User: The target is a LuxR family transcriptional regulator from Herpetosiphon.

Target sequence: MDLITRVRDVFTAPHPLVDPASFAQFYQQTHAVVFRYVYMLHGQPKSDVEDFTAEAFARAWKQRQRFSGDDQAALGWIITIARRIVIDQQRRATSAMGRLWAQLDRSPPTPEQQAIQRERQHLALELLAHVSLTQRDHLIMRYFLGWRVQTIAQHLGCSENAVSVSIHRALRILQTQYATLAEELFNDA

Starting minibinder: PSIAYFNMAFDAFLLILIAEGKNMSDEEIAEKEEEFIEQAEEVGEIYEEEGEDAAFEKLREIFS

In silico complex, binder last:
């Protein structure tokens, strides 16, 4: 046994995710956080959020032998998988073909459909619609997941300055919209 | 905690951050962040226990 193997055994010991029981525990510990992340990034319907969350863990299960790291790295890893699923879905929904189909189906919503589409319990989703998907992702990581800018930058493979600028610009966009949204929520209630 | 709790807490956090942080530097926001999170969590608890109207009243108190 050489020194490299011994050091590897101490610092890179097999993560519990390789073992099925350990993966089940990981799922139970992280499922709620992953579900909330997917929900804040994707939005309605809730059935999509359930499907994407389940898919993320299914992919993580299939790839579990490739993962190495501590509990924080494991959370980042499952969030990466979930993020890719949601972003790929969002890009498909905004394709030129998707826009063409939306133009062909241009029925105005009925008053009942407008009332159903407007739910106060989803205010964060309504606010986040004013910022780009990248900005939304950064806001959710920073303020919903509680990650520091350094962690977000490392996770996404971009500079800390790019993350900070993105968050700052997103907050200023939201602050520009604040008076209108606040009046709709507090003065109409 | 329910999904409704977390949705309301995150909604409240964004509103508090937007309103209270309007004239703050990024460093000042970082200093107040834990306070904003605690206020937002209280709104979420009130929502889950007492409903939407009570939660919005708590938000009005925070902003007044």
């Amino acid at each position: 046994m050489d020194l490299i193997t011994r050091v590897r055994d101490v610092f890179t010991a097999p993560h519990p995710l390789v073992d099925p029981a350990s993966f089940a525990q990981f799922y139970q510990q992280t499922h709620a956080v992953v579900f909330r992340y997917v929900y804040m990034l994707h939005g309605q319907p809730k059935s999509d959020v359930e499907d994407f969350t389940a898919e993320a863990f299914a992919r993580a299960w299939k790839q579990r032998q490739r993962f190495s790291g501590d509990d924080q790295a494991a959370l980042g890893w499952i969030i990466t998988i979930a993020r890719r699923i949601v972003i790929d879905q969002q890009r498909r929904a905004t394709s030129a073909m998707g826009r063409l189909w939306a133009q062909l189906d241009r029925s105005p919503p009925t008053p009942e459909q407008q009332a159903i589409q407007r739910e106060r319990q989803h205010l964060a989703l309504e606010l986040l619609a004013h910022v780009s998907l990248t900005q939304r992702d950064h806001l959710i990581m920073r303020y919903f997941l509680g990650w520091r800018v350094q962690t977000i930058a490392q996770h996404l493979g971009c500079s800390e300055n790019a993350v900070s600028v993105s968050i700052h610009r997103a907050l200023r966009i939201l602050q520009t919209q604040y008076a209108t949204l606040a009046e709709e929520l507090f003065n109409d209630a | 905690p329910s999904i409704a709790y977390f949705n309301m807490a995150f909604d409240a956090f964004l509103l508090i951050l937007i309103a209270e942080g309007k004239n703050m530097s990024d460093e000042e926001i970082a200093e107040k962040e834990e306070e904003f999170i605690e206020q937002a969590e209280e709104v979420g608890e009130i929502y889950e226990e007492e409903g939407e109207d009570a939660a919005f009243e708590k938000l009005r108190e925070i902003f007044s």

The structures and the binding verdicts drawn from them are all computed, not measured.

In the first trial, does D26T+L59Y weaken the binder's interaction with the target?

Expert: Yes, it is predicted to, so the start remains the working design. Binder L59, in helix 3, rests against target F186, while binder D26 grazes target H168. Tyrosine may be too bulky there, but the variant cannot be placed reliably, and either mutation could be responsible.

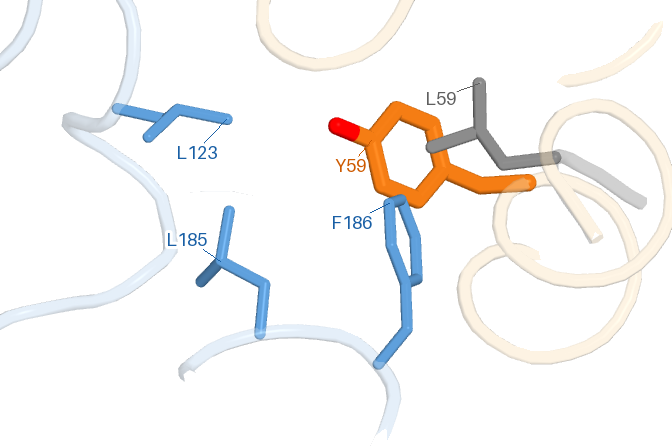
L59Y overlaid on the earlier pose, with the old side chain gray, the new one orange and target L123, L185 and F186 blue. Here and below, any dashes link polar atoms that lie close in one sampled model; a bond that most other predictions lack is treated as absent in the text.

User: Characterise the effect of I18H+D26A on binding.

Expert: Unfavourable: predicted binding suffers. Binder I18, in helix 1, nestles against target L174, Q175 and Y178, a largely hydrophobic patch that probably suits polar histidine poorly. D26A also removes a charge near target H168. The new contacts are uncertain.

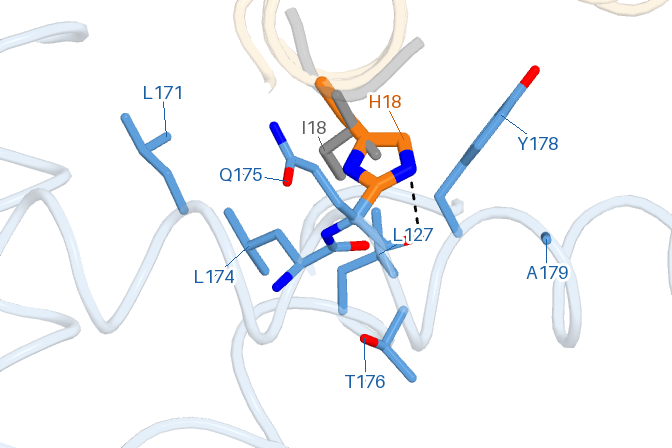
I18H beside target L127, L174, Q175 and Y178.

User: Relative to the working design, would L15K+F63Y be expected to raise or lower binding?

Expert: It is expected to lower it. Binder L15 contacts target L123 and Y178, and binder F63 meets target F186. Both mutations bring polar groups to greasy surfaces, a plausible cost, though no dependable pose confirms it.

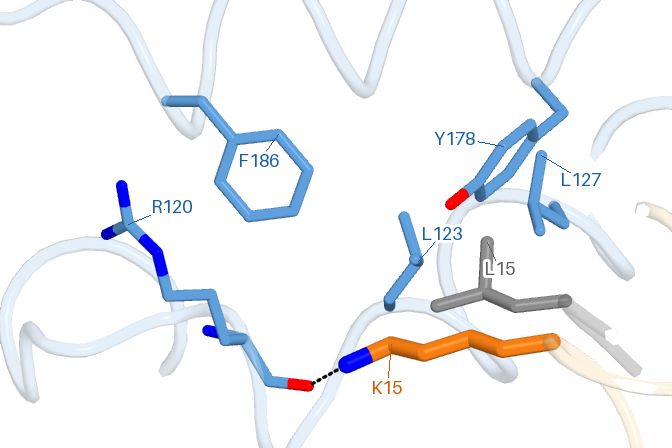
L15K near target R120, L123 and Y178.

User: How does binding shift, if at all, with F56I+R60F?

Expert: It shifts downward in the prediction. In binder helix 3, F56 skims target R120, L185 and F186, and binder R60 lies against that same phenylalanine. The variant's placement is unresolved, so the contacts don't explain the loss.

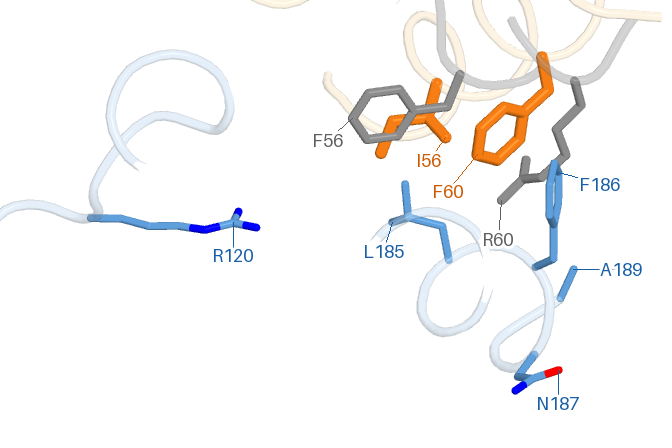
F56I+R60F with target R120, L185 and F186.

User: Will the target be bound less tightly after F6M+A30D?

Expert: No, far more tightly, as modelled, and this becomes the working design. Binder F6 only brushes target R36 and F144, whereas M6 settles against target V33 and F144, perhaps because methionine can bend to fit. In helix 2, binder A30 has no stable partner, but D30 hydrogen-bonds to target H168. Neither mutation can be credited alone.

Elsewhere, binder I3 gains target A32 and F144, and binder F10 gains target I140. Binder L15 loses target Y178, and binder I18 loses its backbone hydrogen bond to target Q175.

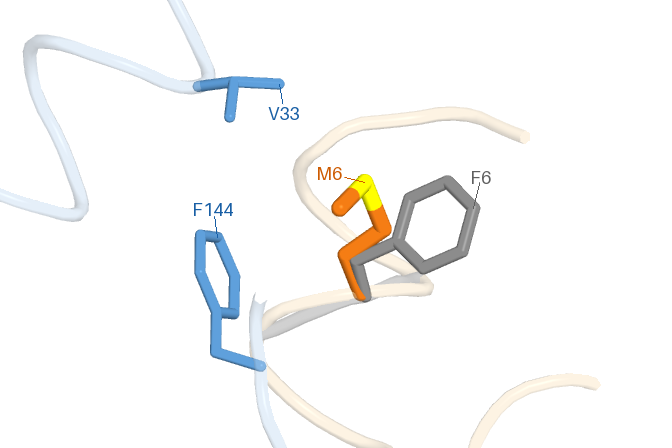
F6M beside target V33 and F144, with the old binder overlaid on the new pose.

User: Does I3Q+D26Q weaken the interaction?

Expert: Yes, the predicted interaction weakens sharply. Binder I3 sits against target A32, R36 and F144, while binder D26 now touches target H168 and forms a salt bridge with target R172. No reliable pose emerges, but glutamine presumably replaces neither the hydrophobic packing nor the charge pairing.

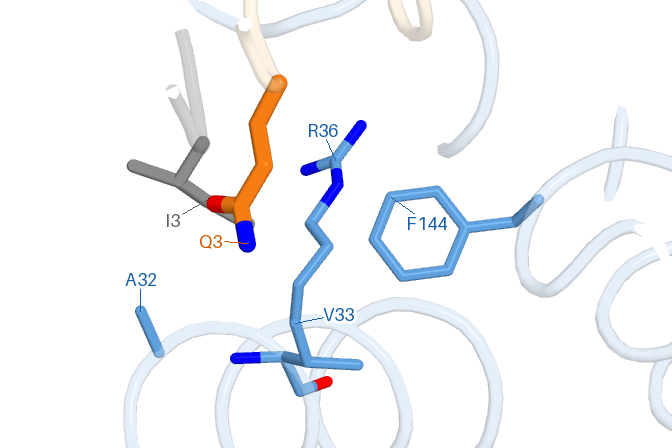
I3Q overlaid on the earlier pose, near target A32, V33, R36 and F144.

User: What is the effect of I18L+R60Y?

Expert: Strongly unfavourable: computed binding suffers. Binder I18 fits among target L127, L174, Q175 and Y178, and binder R60 leans on target F186. Leucine stays hydrophobic but branches differently, so shape may matter. With the new contacts unknown, the tyrosine could equally be responsible.

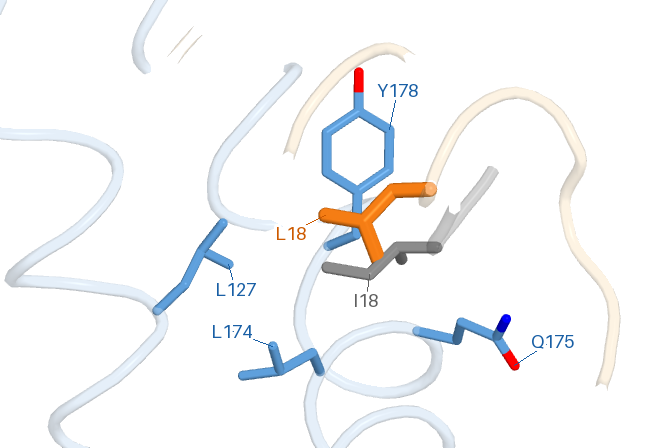
I18L among target L127, L174, Q175 and Y178.

User: Is L14F+K22H predicted to raise or lower binding?

Expert: It is predicted to lower it, by a lot. Binder L14 lies against target A124 and L127, where a rigid ring may not fit. Binder K22 only just reaches target R172 and Q175. Where either replacement would sit is unclear.

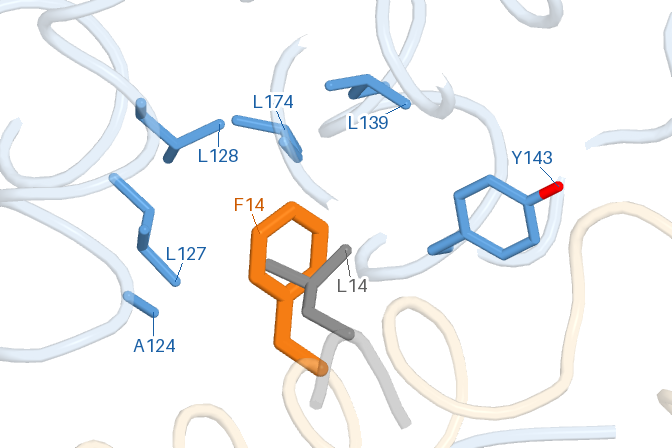
L14F near target A124, L127 and L128.

User: Can you tell me how binding shifts with I3A+I18S?

Expert: It is predicted to shift steeply downward. Binder A3 loses isoleucine's hold on target A32, R36 and F144. Binder S18 still meets target L174 and Y178, but no longer L127 or Q175. Both side chains seem too short, and new contacts elsewhere, including binder L14 against target L128, do not compensate.

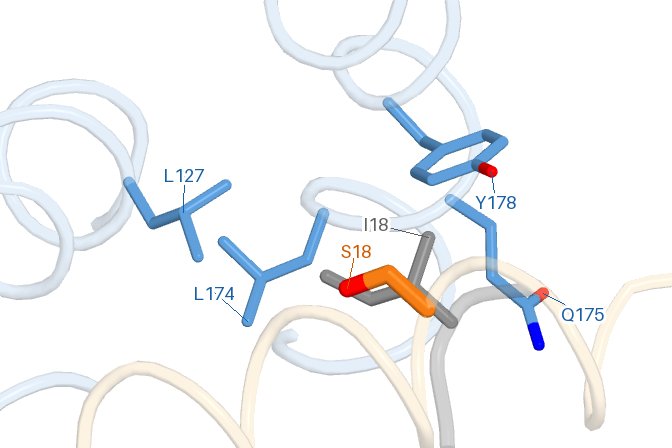
I18S with target L127, L174, Q175 and Y178.

User: Is the target held less tightly after F13W+S25A?

Expert: Yes, much less tightly in the prediction. Binder W13 contacts target Y143 as F13 does, while S25A removes a faint loop contact with target R172. The binder shifts, possibly to accommodate the larger ring. Its I3 leaves target A32 and F144, its M6 trades target V33 for R36, and its N7 gains a hydrogen bond to target Y39.

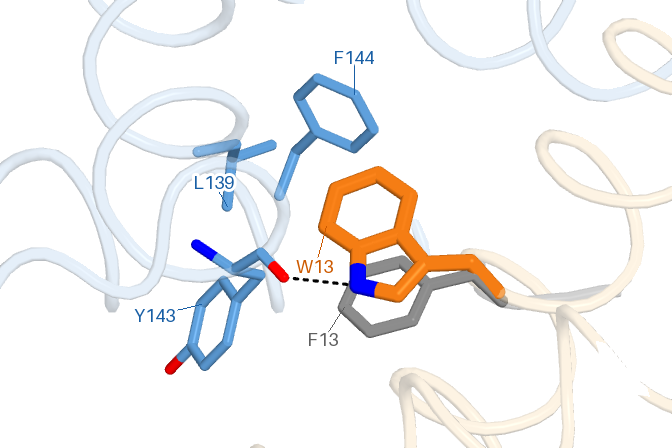
F13W near target L139, Y143 and F144, with the old binder overlaid on the new pose.

User: Does I18L+E33V weaken the interaction?

Expert: Yes, a large weakening is expected, with no trustworthy pose. Binder E33 forms a salt bridge with target R142 and both touches and hydrogen-bonds to target Y143. Valine's side chain can form neither polar link. Leucine may also fit less well between target L127 and Y178, though again it is not tested alone.

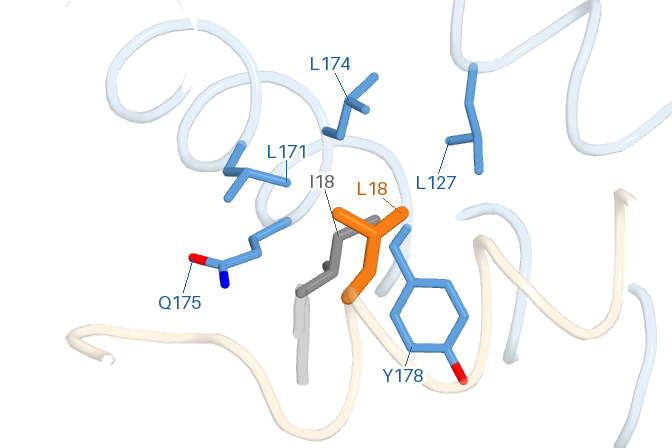
I18L beside target L127, L171, L174 and Y178.

User: Characterise the effect of G21T+E33Q.

Expert: Very unfavourable: modelled binding suffers. Binder T21 hydrogen-bonds to target Q175, as the glycine backbone does. Binder Q33 bonds to the backbone of target Y143 but loses the salt bridge to target R142, which binder D30 takes over as the pose moves. Binder I3 and M6 lose packing around target A32 and V33, suggesting that the original residues help keep the binder aligned.

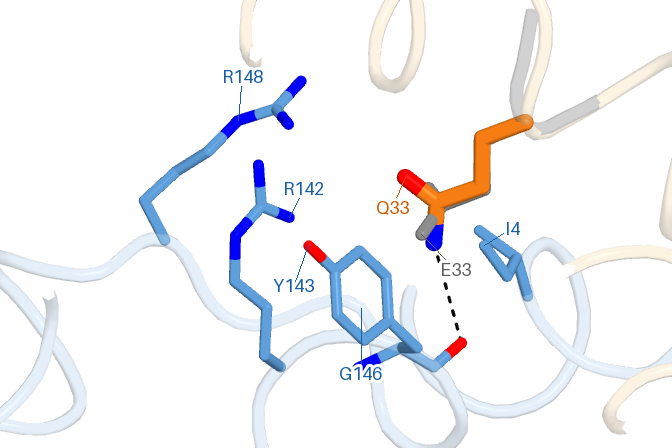
E33Q near target R142, Y143 and R148, with the old binder overlaid on the new pose.

User: Against the working design, is G21S+I29Q expected to raise or lower binding?

Expert: Lower it, according to the prediction. Binder S21 keeps a hydrogen bond to target Q175, and I29Q exchanges glancing contact with target L171 and R172 for a hydrogen bond to target Y143. However, binder M6 loses target V33, binder F10 loses target I140, and binder E41 approaches the like-charged target D2. These costs may outweigh the added bond.

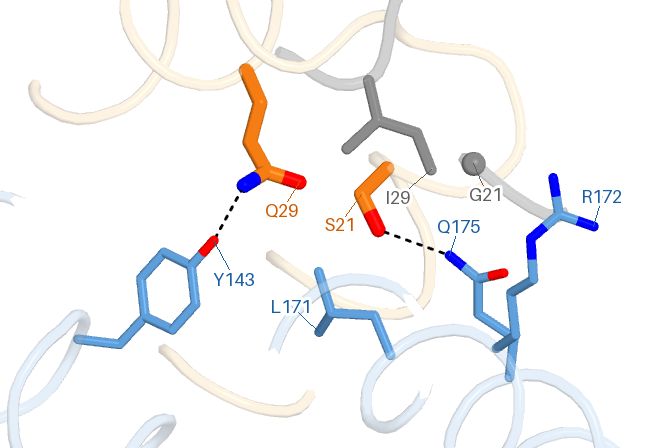
G21S+I29Q with target Y143, L171, R172 and Q175.

User: Which way, if any, does binding shift with I18H+A19V?

Expert: Far downward, as computed. Binder A19 has no lasting target contact in the working design, so suspicion falls on histidine disturbing the packing against target L127, L174 and Y178. That remains an inference, since the variant has no settled placement.

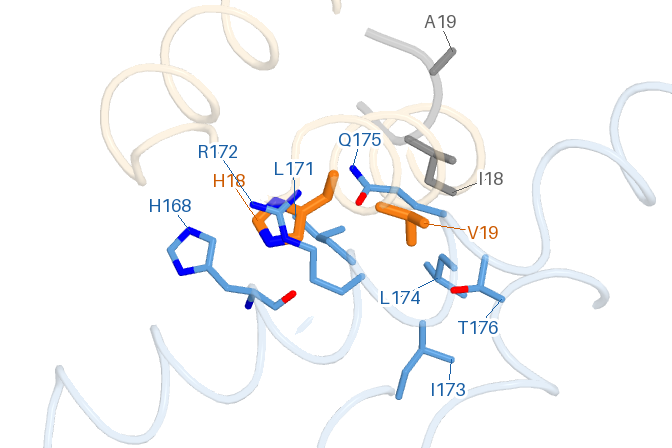
I18H+A19V overlaid on the earlier pose, near target L171, L174 and Q175.

User: Will the target be bound less tightly after F10V+F13W?

Expert: Yes, far less tightly, by prediction. Binder F10 is surrounded by target M40, A124, L128, I140, Y143 and F144, a pocket that valine probably underfills. Tryptophan may also crowd target Y143, though the new arrangement is uncertain.

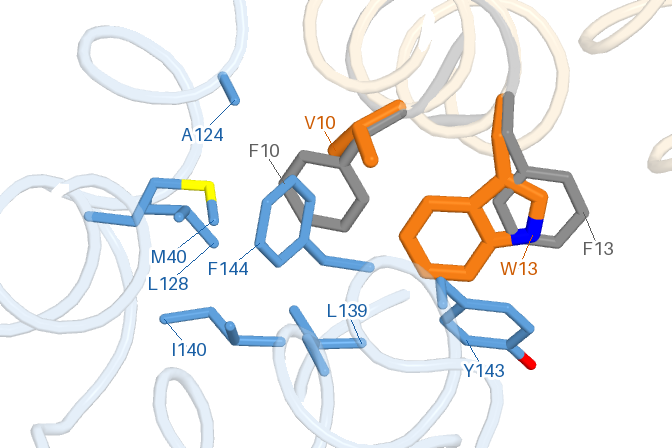
F10V+F13W overlaid on the earlier pose, among target M40, I140, Y143 and F144.

User: Does D11L+F13I weaken the interaction?

Expert: No, the predicted interaction tightens greatly, and this becomes the working design. Binder D11 touches target L123 and forms a salt bridge with target R36. Leucine gives up that bridge and lies against target L123 and A124, suggesting this spot prefers a hydrophobic partner. Binder I13 keeps the contact with target Y143 using less bulk. The two contributions cannot be separated.

The backbone of binder G21 also gains a hydrogen bond to target R172, while binder L15 and I18 lose target L123 and Q175, respectively.

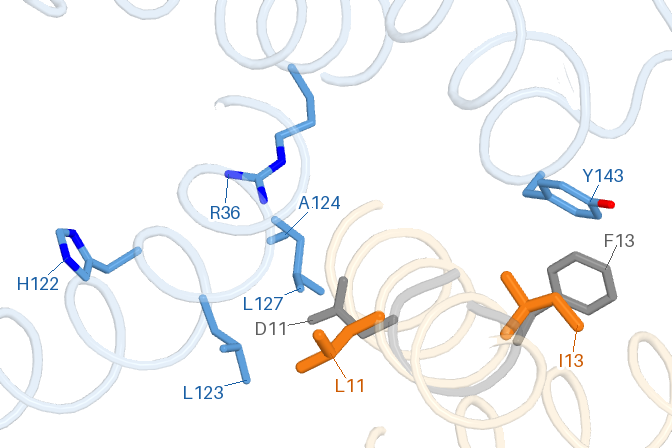
D11L+F13I with target R36, L123, A124 and Y143.

User: Which design ranks best overall?

Expert: The one carrying F6M+D11L+F13I+A30D, which is predicted to bind far better than the start.

Its sequence: PSIAYMNMAFLAILLILIAEGKNMSDEEIDEKEEEFIEQAEEVGEIYEEEGEDAAFEKLREIFS

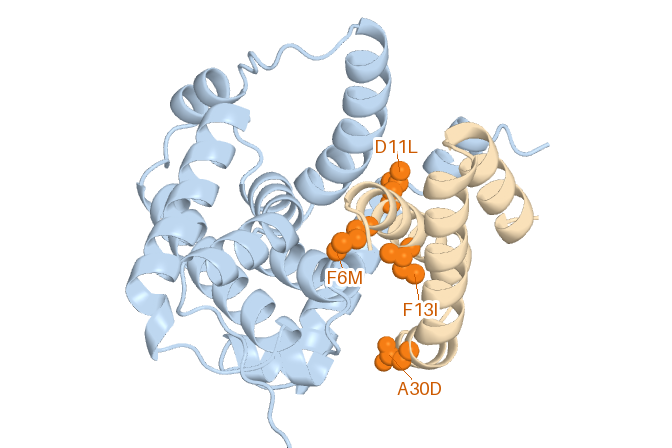
The whole final complex, with the target pale blue, the binder pale orange and the side chains changed by F6M+D11L+F13I+A30D as orange spheres.

User: What does this target want from a binder?

Expert: The predictions favour a hydrophobic face on helix 1. Binder I3 and flexible M6 cover target V33 and F144, and aromatic binder F10 fills the pocket around target M40 and I140. Aliphatic side chains continue the face: binder L11 on target L123 and A124, binder I13 and L17 on target Y143, and binder L14 and I18 on target L127.

Helix 2 supplies acidic partners, with binder D26, D30, E33 and E34 meeting target R172, H168, R142 and R148, respectively. On helix 3, binder F56, L59, R60 and F63 gather around target F186.

The predictions disfavour variants that shrink binder I3 or F10, put polar residues at binder positions 3, 15 or 18, enlarge binder positions 13, 14 or 21, add rings at binder positions 59 or 60, or neutralise binder D26 or E33. Even the conservative I18L appears only in losing variants. Because the mutations all come in pairs, each single-position preference is an inference.